The target is formate dehydrogenase from Salinicola, possibly just one domain of it.

Target sequence: MNDSGHGGPTTPLIKMVNQISANNLHHGDDAQAADLVAAHLKKFWARSMKRQIIDYAGTDGGELSPVSRLAIARLKTMSSTVKDWEETSDAG

Starting antibody Fv, with its heavy chain (HC) and light chain (LC) each numbered sequentially: VH: EVQLVESGGGLVQPGGSLRLSCAASGYTSDLDVINWVRQAPGKGLEWVGRIFPVANYSQYSGKFKGRFTISADTSKNTAYLQMNSLRAEDTAVYYCARSKFFGSIGMDVWGQGTLVTVSS VL: DIQMTQSPSSLSASVGDRVTITCRSSQSLKDIRGNNLLEWYQQKPGKAPKLLIYKASSLQSGVPSRFSGSGSGTDFTLTISSLQPEDFATYYCFQGAGNTKTFGQGTKVEIK

Folding the sequences together gives this model.
Amino acid sequence: MNDSGHGGPTTPLIKMVNQISANNLHHGDDAQAADLVAAHLKKFWARSMKRQIIDYAGTDGGELSPVSRLAIARLKTMSSTVKDWEETSDAG
Amino acid sequence: EVQLVESGGGLVQPGGSLRLSCAASGYTSDLDVINWVRQAPGKGLEWVGRIFPVANYSQYSGKFKGRFTISADTSKNTAYLQMNSLRAEDTAVYYCARSKFFGSIGMDVWGQGTLVTVSS
Amino acid sequence: DIQMTQSPSSLSASVGDRVTITCRSSQSLKDIRGNNLLEWYQQKPGKAPKLLIYKASSLQSGVPSRFSGSGSGTDFTLTISSLQPEDFATYYCFQGAGNTKTFGQGTKVEIK
């Protein structure tokens, strides 16, 4: 509990996004893979999960794979340009 | 309007090192990608690599693996090409060029290039 | 790495001629959305390259409409419908589909 309490349980989210990224590496271009991963996170991750992984990437991000870092950077841009926060509808 | 200016070219002896800079000005985006492209005298264009500054992630042509490193300082809107163990065949004009992270638009802004000469 | 082969290596043509340059890749350049990640660049002597065409057929802003791109998968064409004196240049195709990006070897267009 106290080991995971500083910003919530981010470690599982890191593992999840890295696995999603690894599943997309076959597309030949890391930027293409990252765009697909970002679309997945936007569509399927709860708002709190997206906030946590974005915050992690902005502070440390050291355990994120390269494609995961690109995907989260894309996701952050998608969130900052949409004021109605479609994230609340993406919880699933 | 984005503008790019390369600097740091010059004459260097074989085995030496040189760092090129690519300074961006004007309206830039966190998702801009900086490419390095070189052209040996009388030869075609050759992609060296690129950096995604937002993710601190670089990709390289395998030809340059281990000798060249691309980095960026986002606070200065500047990308760098560190070239080590230089050889005569690295003599070229080095361009930096901006592309967009998403959108597949290509290298739509180029600097003027900086000449690197590797000679005794 | 994806290899890019341009043809011809050079050509001479008169003002007003239709010019066609081809580019072939060793692998498909389609991304999963169906975009062809193929670009055409023009370079005049002593100058930096200039983007003409992206996604195989999309004309970059500010590029004259006499330039057009076509093709899909592995076979691509740049067409100049009516060659002008300012079109004397070397033209390069470029693939953005792989992690390592590659140019074709270039096609020099000379005005007769």

All structures here are computed, and every effect on binding is judged from those models rather than measured.

## Design 1: LC K101R

LC K101R is predicted to weaken binding sharply. The lysine, in CDR-L3, forms a salt bridge with D29 in a target loop. Arginine keeps the charge, yet the model can no longer place the antibody reliably. Its larger, flatter tip may not fit here.

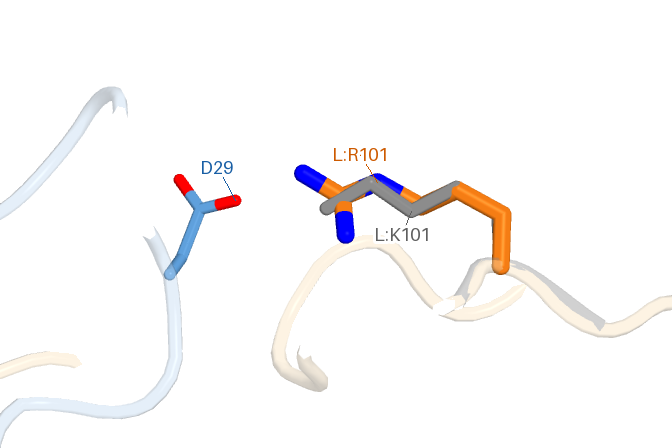
LC K101R near target D29, overlaid on the earlier pose, with the old side chain gray, the new one orange and the target's residues blue. Dashes in these pictures mark polar contacts in a single prediction; the text counts only contacts that most of the models share.

## Design 2: HC Y57P/F102W

Next comes HC Y57P/F102W, and the predicted call is much reduced binding. HC Y57 in CDR-H2 hydrogen-bonds to target D30 and rests against P66 and L70, while HC F102 in CDR-H3 lies against target D35 and R74. The variant has no dependable pose. Proline removes the ring and hydroxyl, and tryptophan adds bulk, so either could be responsible.

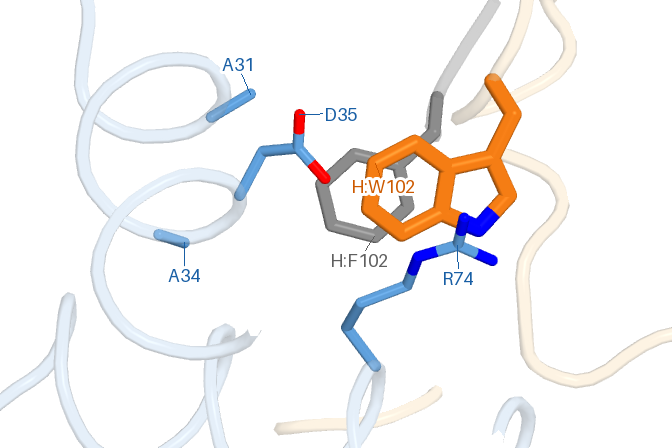
HC F102W overlaid on the earlier pose, with target A31, A34, D35 and R74.

## Design 3: HC T28I/D108S

The HC T28I/D108S change greatly decreases predicted affinity. Neither original residue, in CDR-H1 and CDR-H3 respectively, touches the target consistently, yet the docking becomes uncertain. Contacts don't explain this, though altered loop shape might.

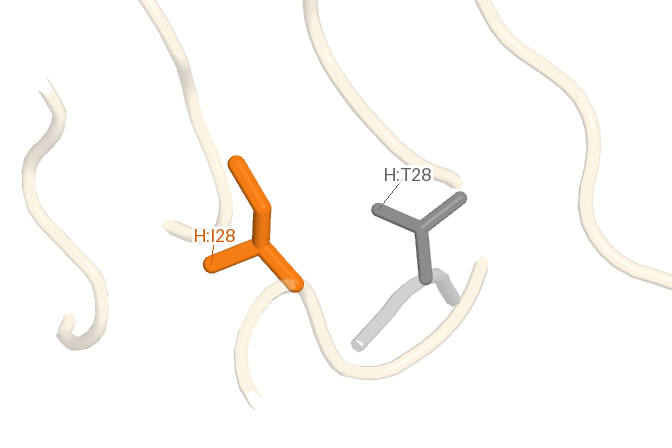
HC T28I, with no target residue close enough to draw.

## Design 4: HC F101L and LC G96S

For the HC F101L/LC G96S variant, we'd expect binding to be much stronger than the starting design's. In CDR-H3, the phenylalanine meets target L70, whereas leucine reaches both A31 and L70, spanning two helices. LC position 96, in CDR-L3, only grazes target D29 before and after.

Elsewhere, HC Q59 gains a hydrogen bond to target D30, HC F102 reaches target A34, and LC N99 settles against target D29. A branched side chain may let the interface close more snugly, but the two mutations share the credit. Both carry forward in the working design.

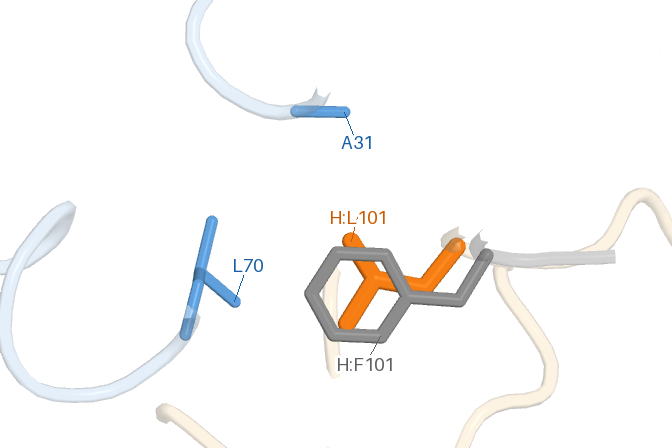
HC F101L with target A31 and L70.

## Design 5: HC F52I/A55E

In this binder, HC F52I/A55E strongly reduces predicted binding. Both sit in CDR-H2. The glutamate forms a salt bridge with target R69, which the alanine simply leaned on. But where HC F52 covered target A31 and L70, isoleucine only brushes L70. HC V54 also loses target A73, and HC L101 loses L70. The lost nonpolar contact plausibly outweighs the new charge pair.

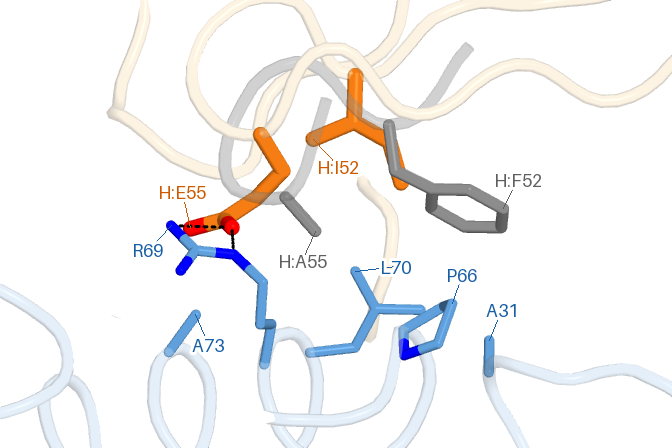
HC A55E and F52I with target A31, P66, R69, L70 and A73.

## Design 6: LC D31S

Once LC D31S is made, the binder is expected to grip far more loosely than the working design. The CDR-L1 aspartate rests against target Q32, which the shorter serine scarcely reaches. LC L37 picks up Q32, but HC L31, Y57 and L101 each lose a contact, suggesting a shift across the interface.

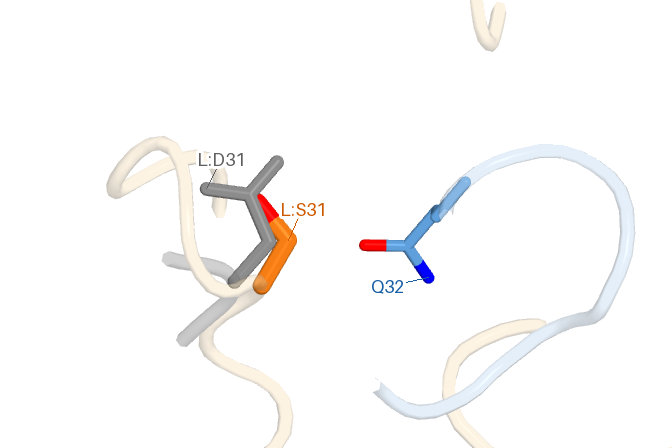
LC D31S with target Q32.

## Design 7: HC F102G and LC R33V

HC F102G/LC R33V weakens modelled binding severely. The HC F102 ring covers target A34, D35 and R74, and LC R33 in CDR-L1 forms a salt bridge with that same D35. Glycine removes the ring and valine the charge, probably explaining why no reliable pose remains.

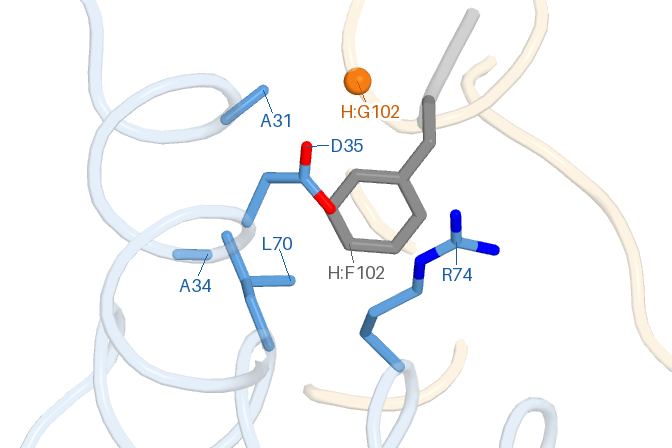
HC F102G overlaid on the earlier pose, with target A31, A34, D35, L70 and R74.

## Design 8: HC F102L and LC R33V

With HC F102L/LC R33V, the predicted call is greatly reduced binding. Leucine keeps some of the ring's nonpolar bulk, but the salt bridge to target D35 is again impossible and the docking again uncertain. We can't tell whether leucine alone would be tolerated.

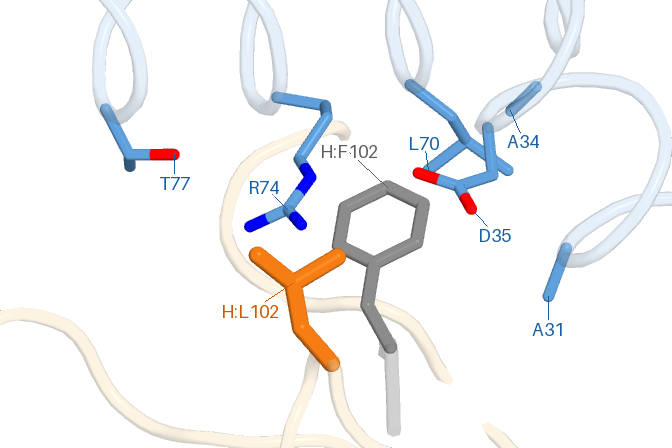
HC F102L overlaid on the earlier pose, with target A31, A34, D35, L70, R74 and T77.

## Design 9: HC L101F and LC R33Y

The HC L101F/LC R33Y change decreases predicted affinity. The restored phenylalanine keeps target L70 and trades A31 for A73 and R74. The tyrosine lies against target D35 and hydrogen-bonds to it, replacing the salt bridge. HC Q59 and LC N99 also lose their hydrogen bonds to target D30, so the cost may lie in weaker polar contacts.

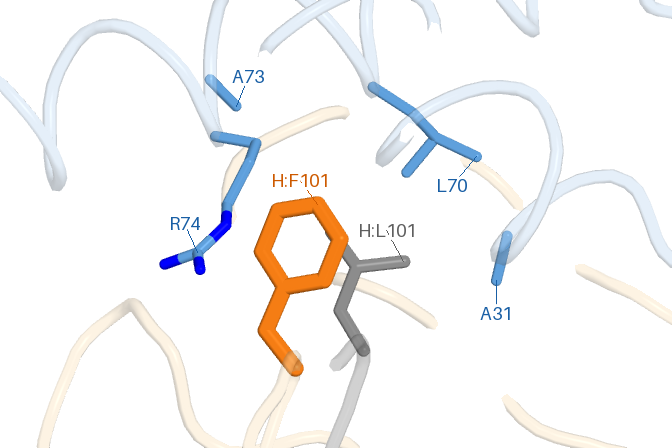
HC L101F with target A31, L70, A73 and R74.

## Design 10: HC I105W

For HC I105W, we'd expect binding far weaker than the working design's. Neither side chain makes lasting target contact from this CDR-H3 position, so the effect looks indirect. Tryptophan may crowd its neighbors: HC L101 loses target A31, LC D31 loses target Q32, and LC N99 swaps a hydrogen bond to target D30 for one to the G28 backbone.

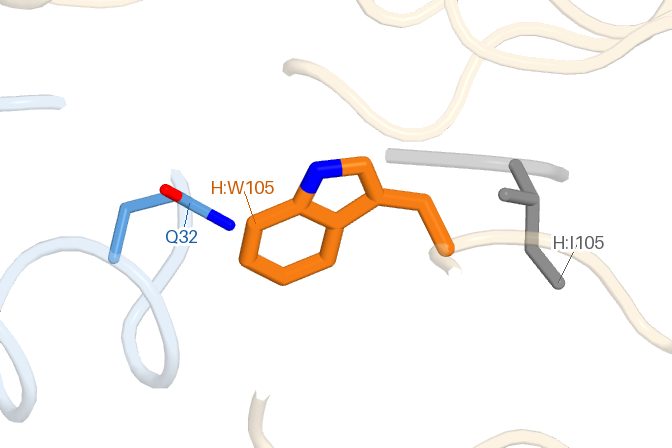
HC I105W with target Q32.

## Design 11: LC R33Y

On its own, LC R33Y reduces predicted binding substantially. The salt bridge to target D35 gives way to glancing contact with D35 and L36, and HC F52 loses target A31. A neutral ring seems a poor partner for this acid. The drop is larger than in design 9, so phenylalanine at HC 101 appears to help in this context, and leucine may not always be preferable.

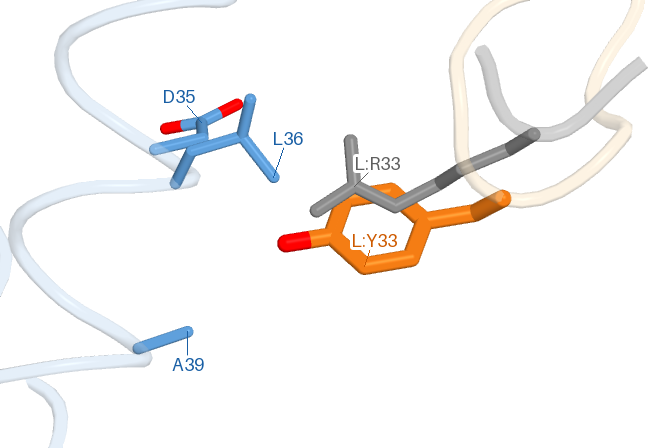
LC R33Y with target D35, L36 and A39.

## Design 12: HC Y57F and LC S96W

Once HC Y57F/LC S96W is made, the modelled grip is much looser than the working design's. Without its hydroxyl, HC 57 loses the hydrogen bond to target D30, and it also leaves L70. The tryptophan presses against target D29 and Q32, but nearby LC N99 loses its D29 contact and its hydrogen bonds to the target backbone at G28 and D30. Either the missing hydroxyl or crowding in CDR-L3 could explain the drop.

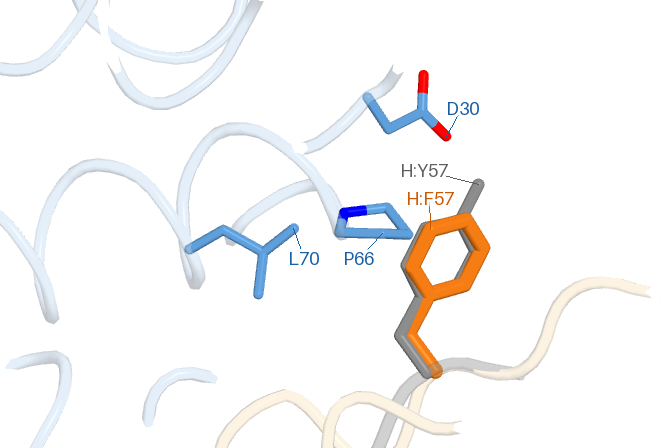
HC Y57F with target D30, P66 and L70.

## Design 13: HC V54T and LC R33K

HC V54T/LC R33K is predicted to weaken binding markedly. Threonine puts a hydroxyl where the CDR-H2 valine meets nonpolar target A73. Lysine keeps the charge facing target D35 but lacks arginine's forked hydrogen-bonding tip. Both look conservative, yet the model finds no trustworthy pose, and we can't separate their effects.

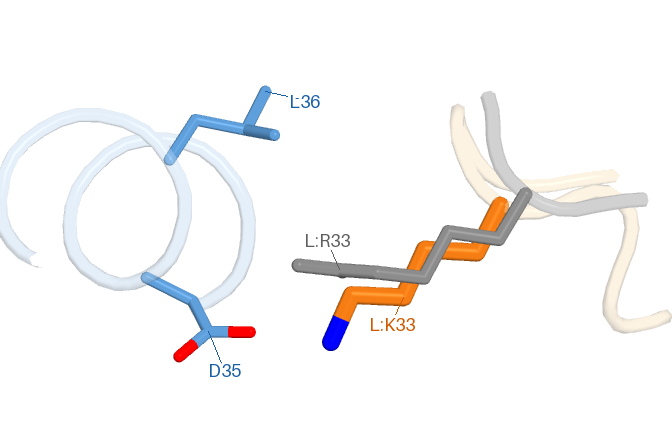
LC R33K overlaid on the earlier pose, with target D35 and L36.

## Design 14: LC G98I

The predicted call on LC G98I is enhanced binding. The CDR-L3 glycine only skims target G28 and D29, whereas isoleucine sits against G28, and LC L37 gains contact with target Q32. Because G28 has no side chain, it probably leaves room for a nonpolar group to cover the backbone. The mutation joins the working design.

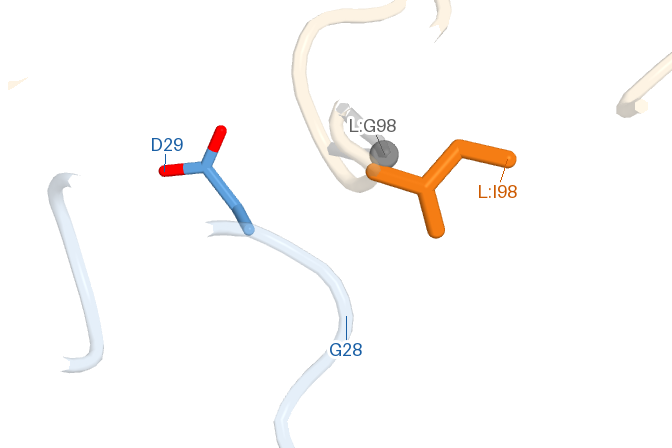
LC G98I with target G28 and D29.

## Design 15: HC R50N and LC I32Y

The HC R50N/LC I32Y change decreases predicted affinity by a wide margin. HC R50, in CDR-H2, forms a salt bridge with target D29, while asparagine makes no stable contact. In CDR-L1, isoleucine touches target H27 and L36. Tyrosine keeps L36, trades H27 for Q32 and D35, and hydrogen-bonds to D35. These gains apparently can't offset the losses, which include the bond from HC Q59 to target D30.

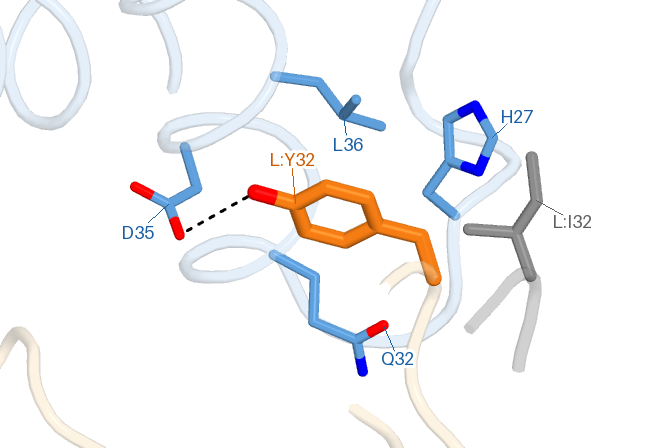
LC I32Y with target H27, Q32, D35 and L36.

## Design 16: HC A55W

For HC A55W, we'd expect much weaker binding than the working design's. Alanine fits against target R69 and L70, but tryptophan keeps only R69. HC V54 loses target A73, and HC Y57 no longer rests against target D30, suggesting that the big ring pushes CDR-H2 out of place.

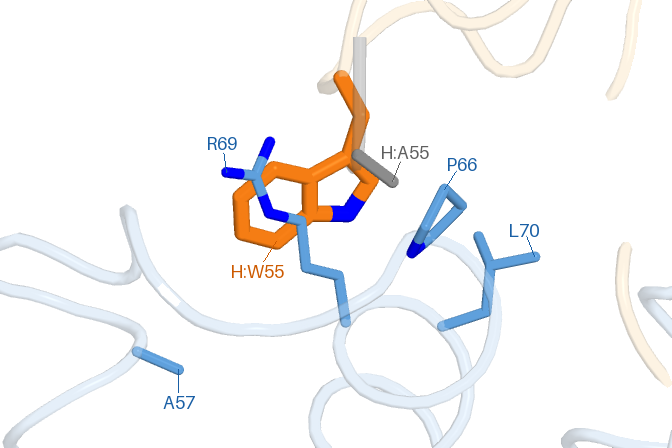
HC A55W with target A57, P66, R69 and L70.

## Design 17: HC V54W

In this binder, HC V54W sharply reduces predicted binding. Tryptophan keeps valine's contact with target A73 and adds L70, but HC A55 and L101 both lose L70. The ring seems to displace contacts that already fit well.

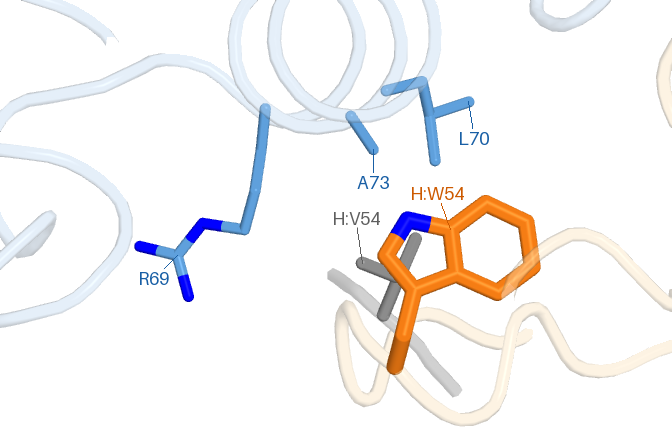
HC V54W with target R69, L70 and A73.

## What the predictions favor

The best is design 14, carrying HC F101L and LC G96S/G98I. It has a confidently modelled interface and is predicted to bind far better than the start.

Final sequence: VH: EVQLVESGGGLVQPGGSLRLSCAASGYTSDLDVINWVRQAPGKGLEWVGRIFPVANYSQYSGKFKGRFTISADTSKNTAYLQMNSLRAEDTAVYYCARSKLFGSIGMDVWGQGTLVTVSS VL: DIQMTQSPSSLSASVGDRVTITCRSSQSLKDIRGNNLLEWYQQKPGKAPKLLIYKASSLQSGVPSRFSGSGSGTDFTLTISSLQPEDFATYYCFQSAINTKTFGQGTKVEIK

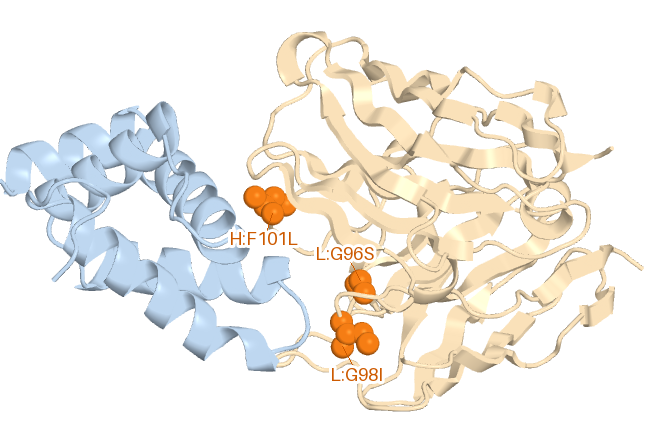
The final complex, with the target pale blue, the binder pale orange and side chains that differ from the start as orange spheres.

The predictions favor positive charges facing the target's acids: HC R50 and LC K101 at D29, and LC R33 at D35. Every design that changed one of these fared worse, even when it kept the charge, though several carried a second mutation. Target D30 takes hydrogen bonds from HC Y57, HC Q59 and LC N99.

The helical surface around target A31, L70 and A73 favors close-fitting nonpolar groups: a ring at HC 52, compact side chains at HC 54 and 55, and leucine at HC 101 alongside serine at LC 96. HC F102 covers target A34, D35 and R74, LC I32 meets target H27 and L36, and isoleucine at LC 98 covers target G28.

The models argue against tryptophan at HC 54, 55 or 105, and against shrinking LC D31 to serine. Above all, they disfavor buying a new contact by displacing existing ones.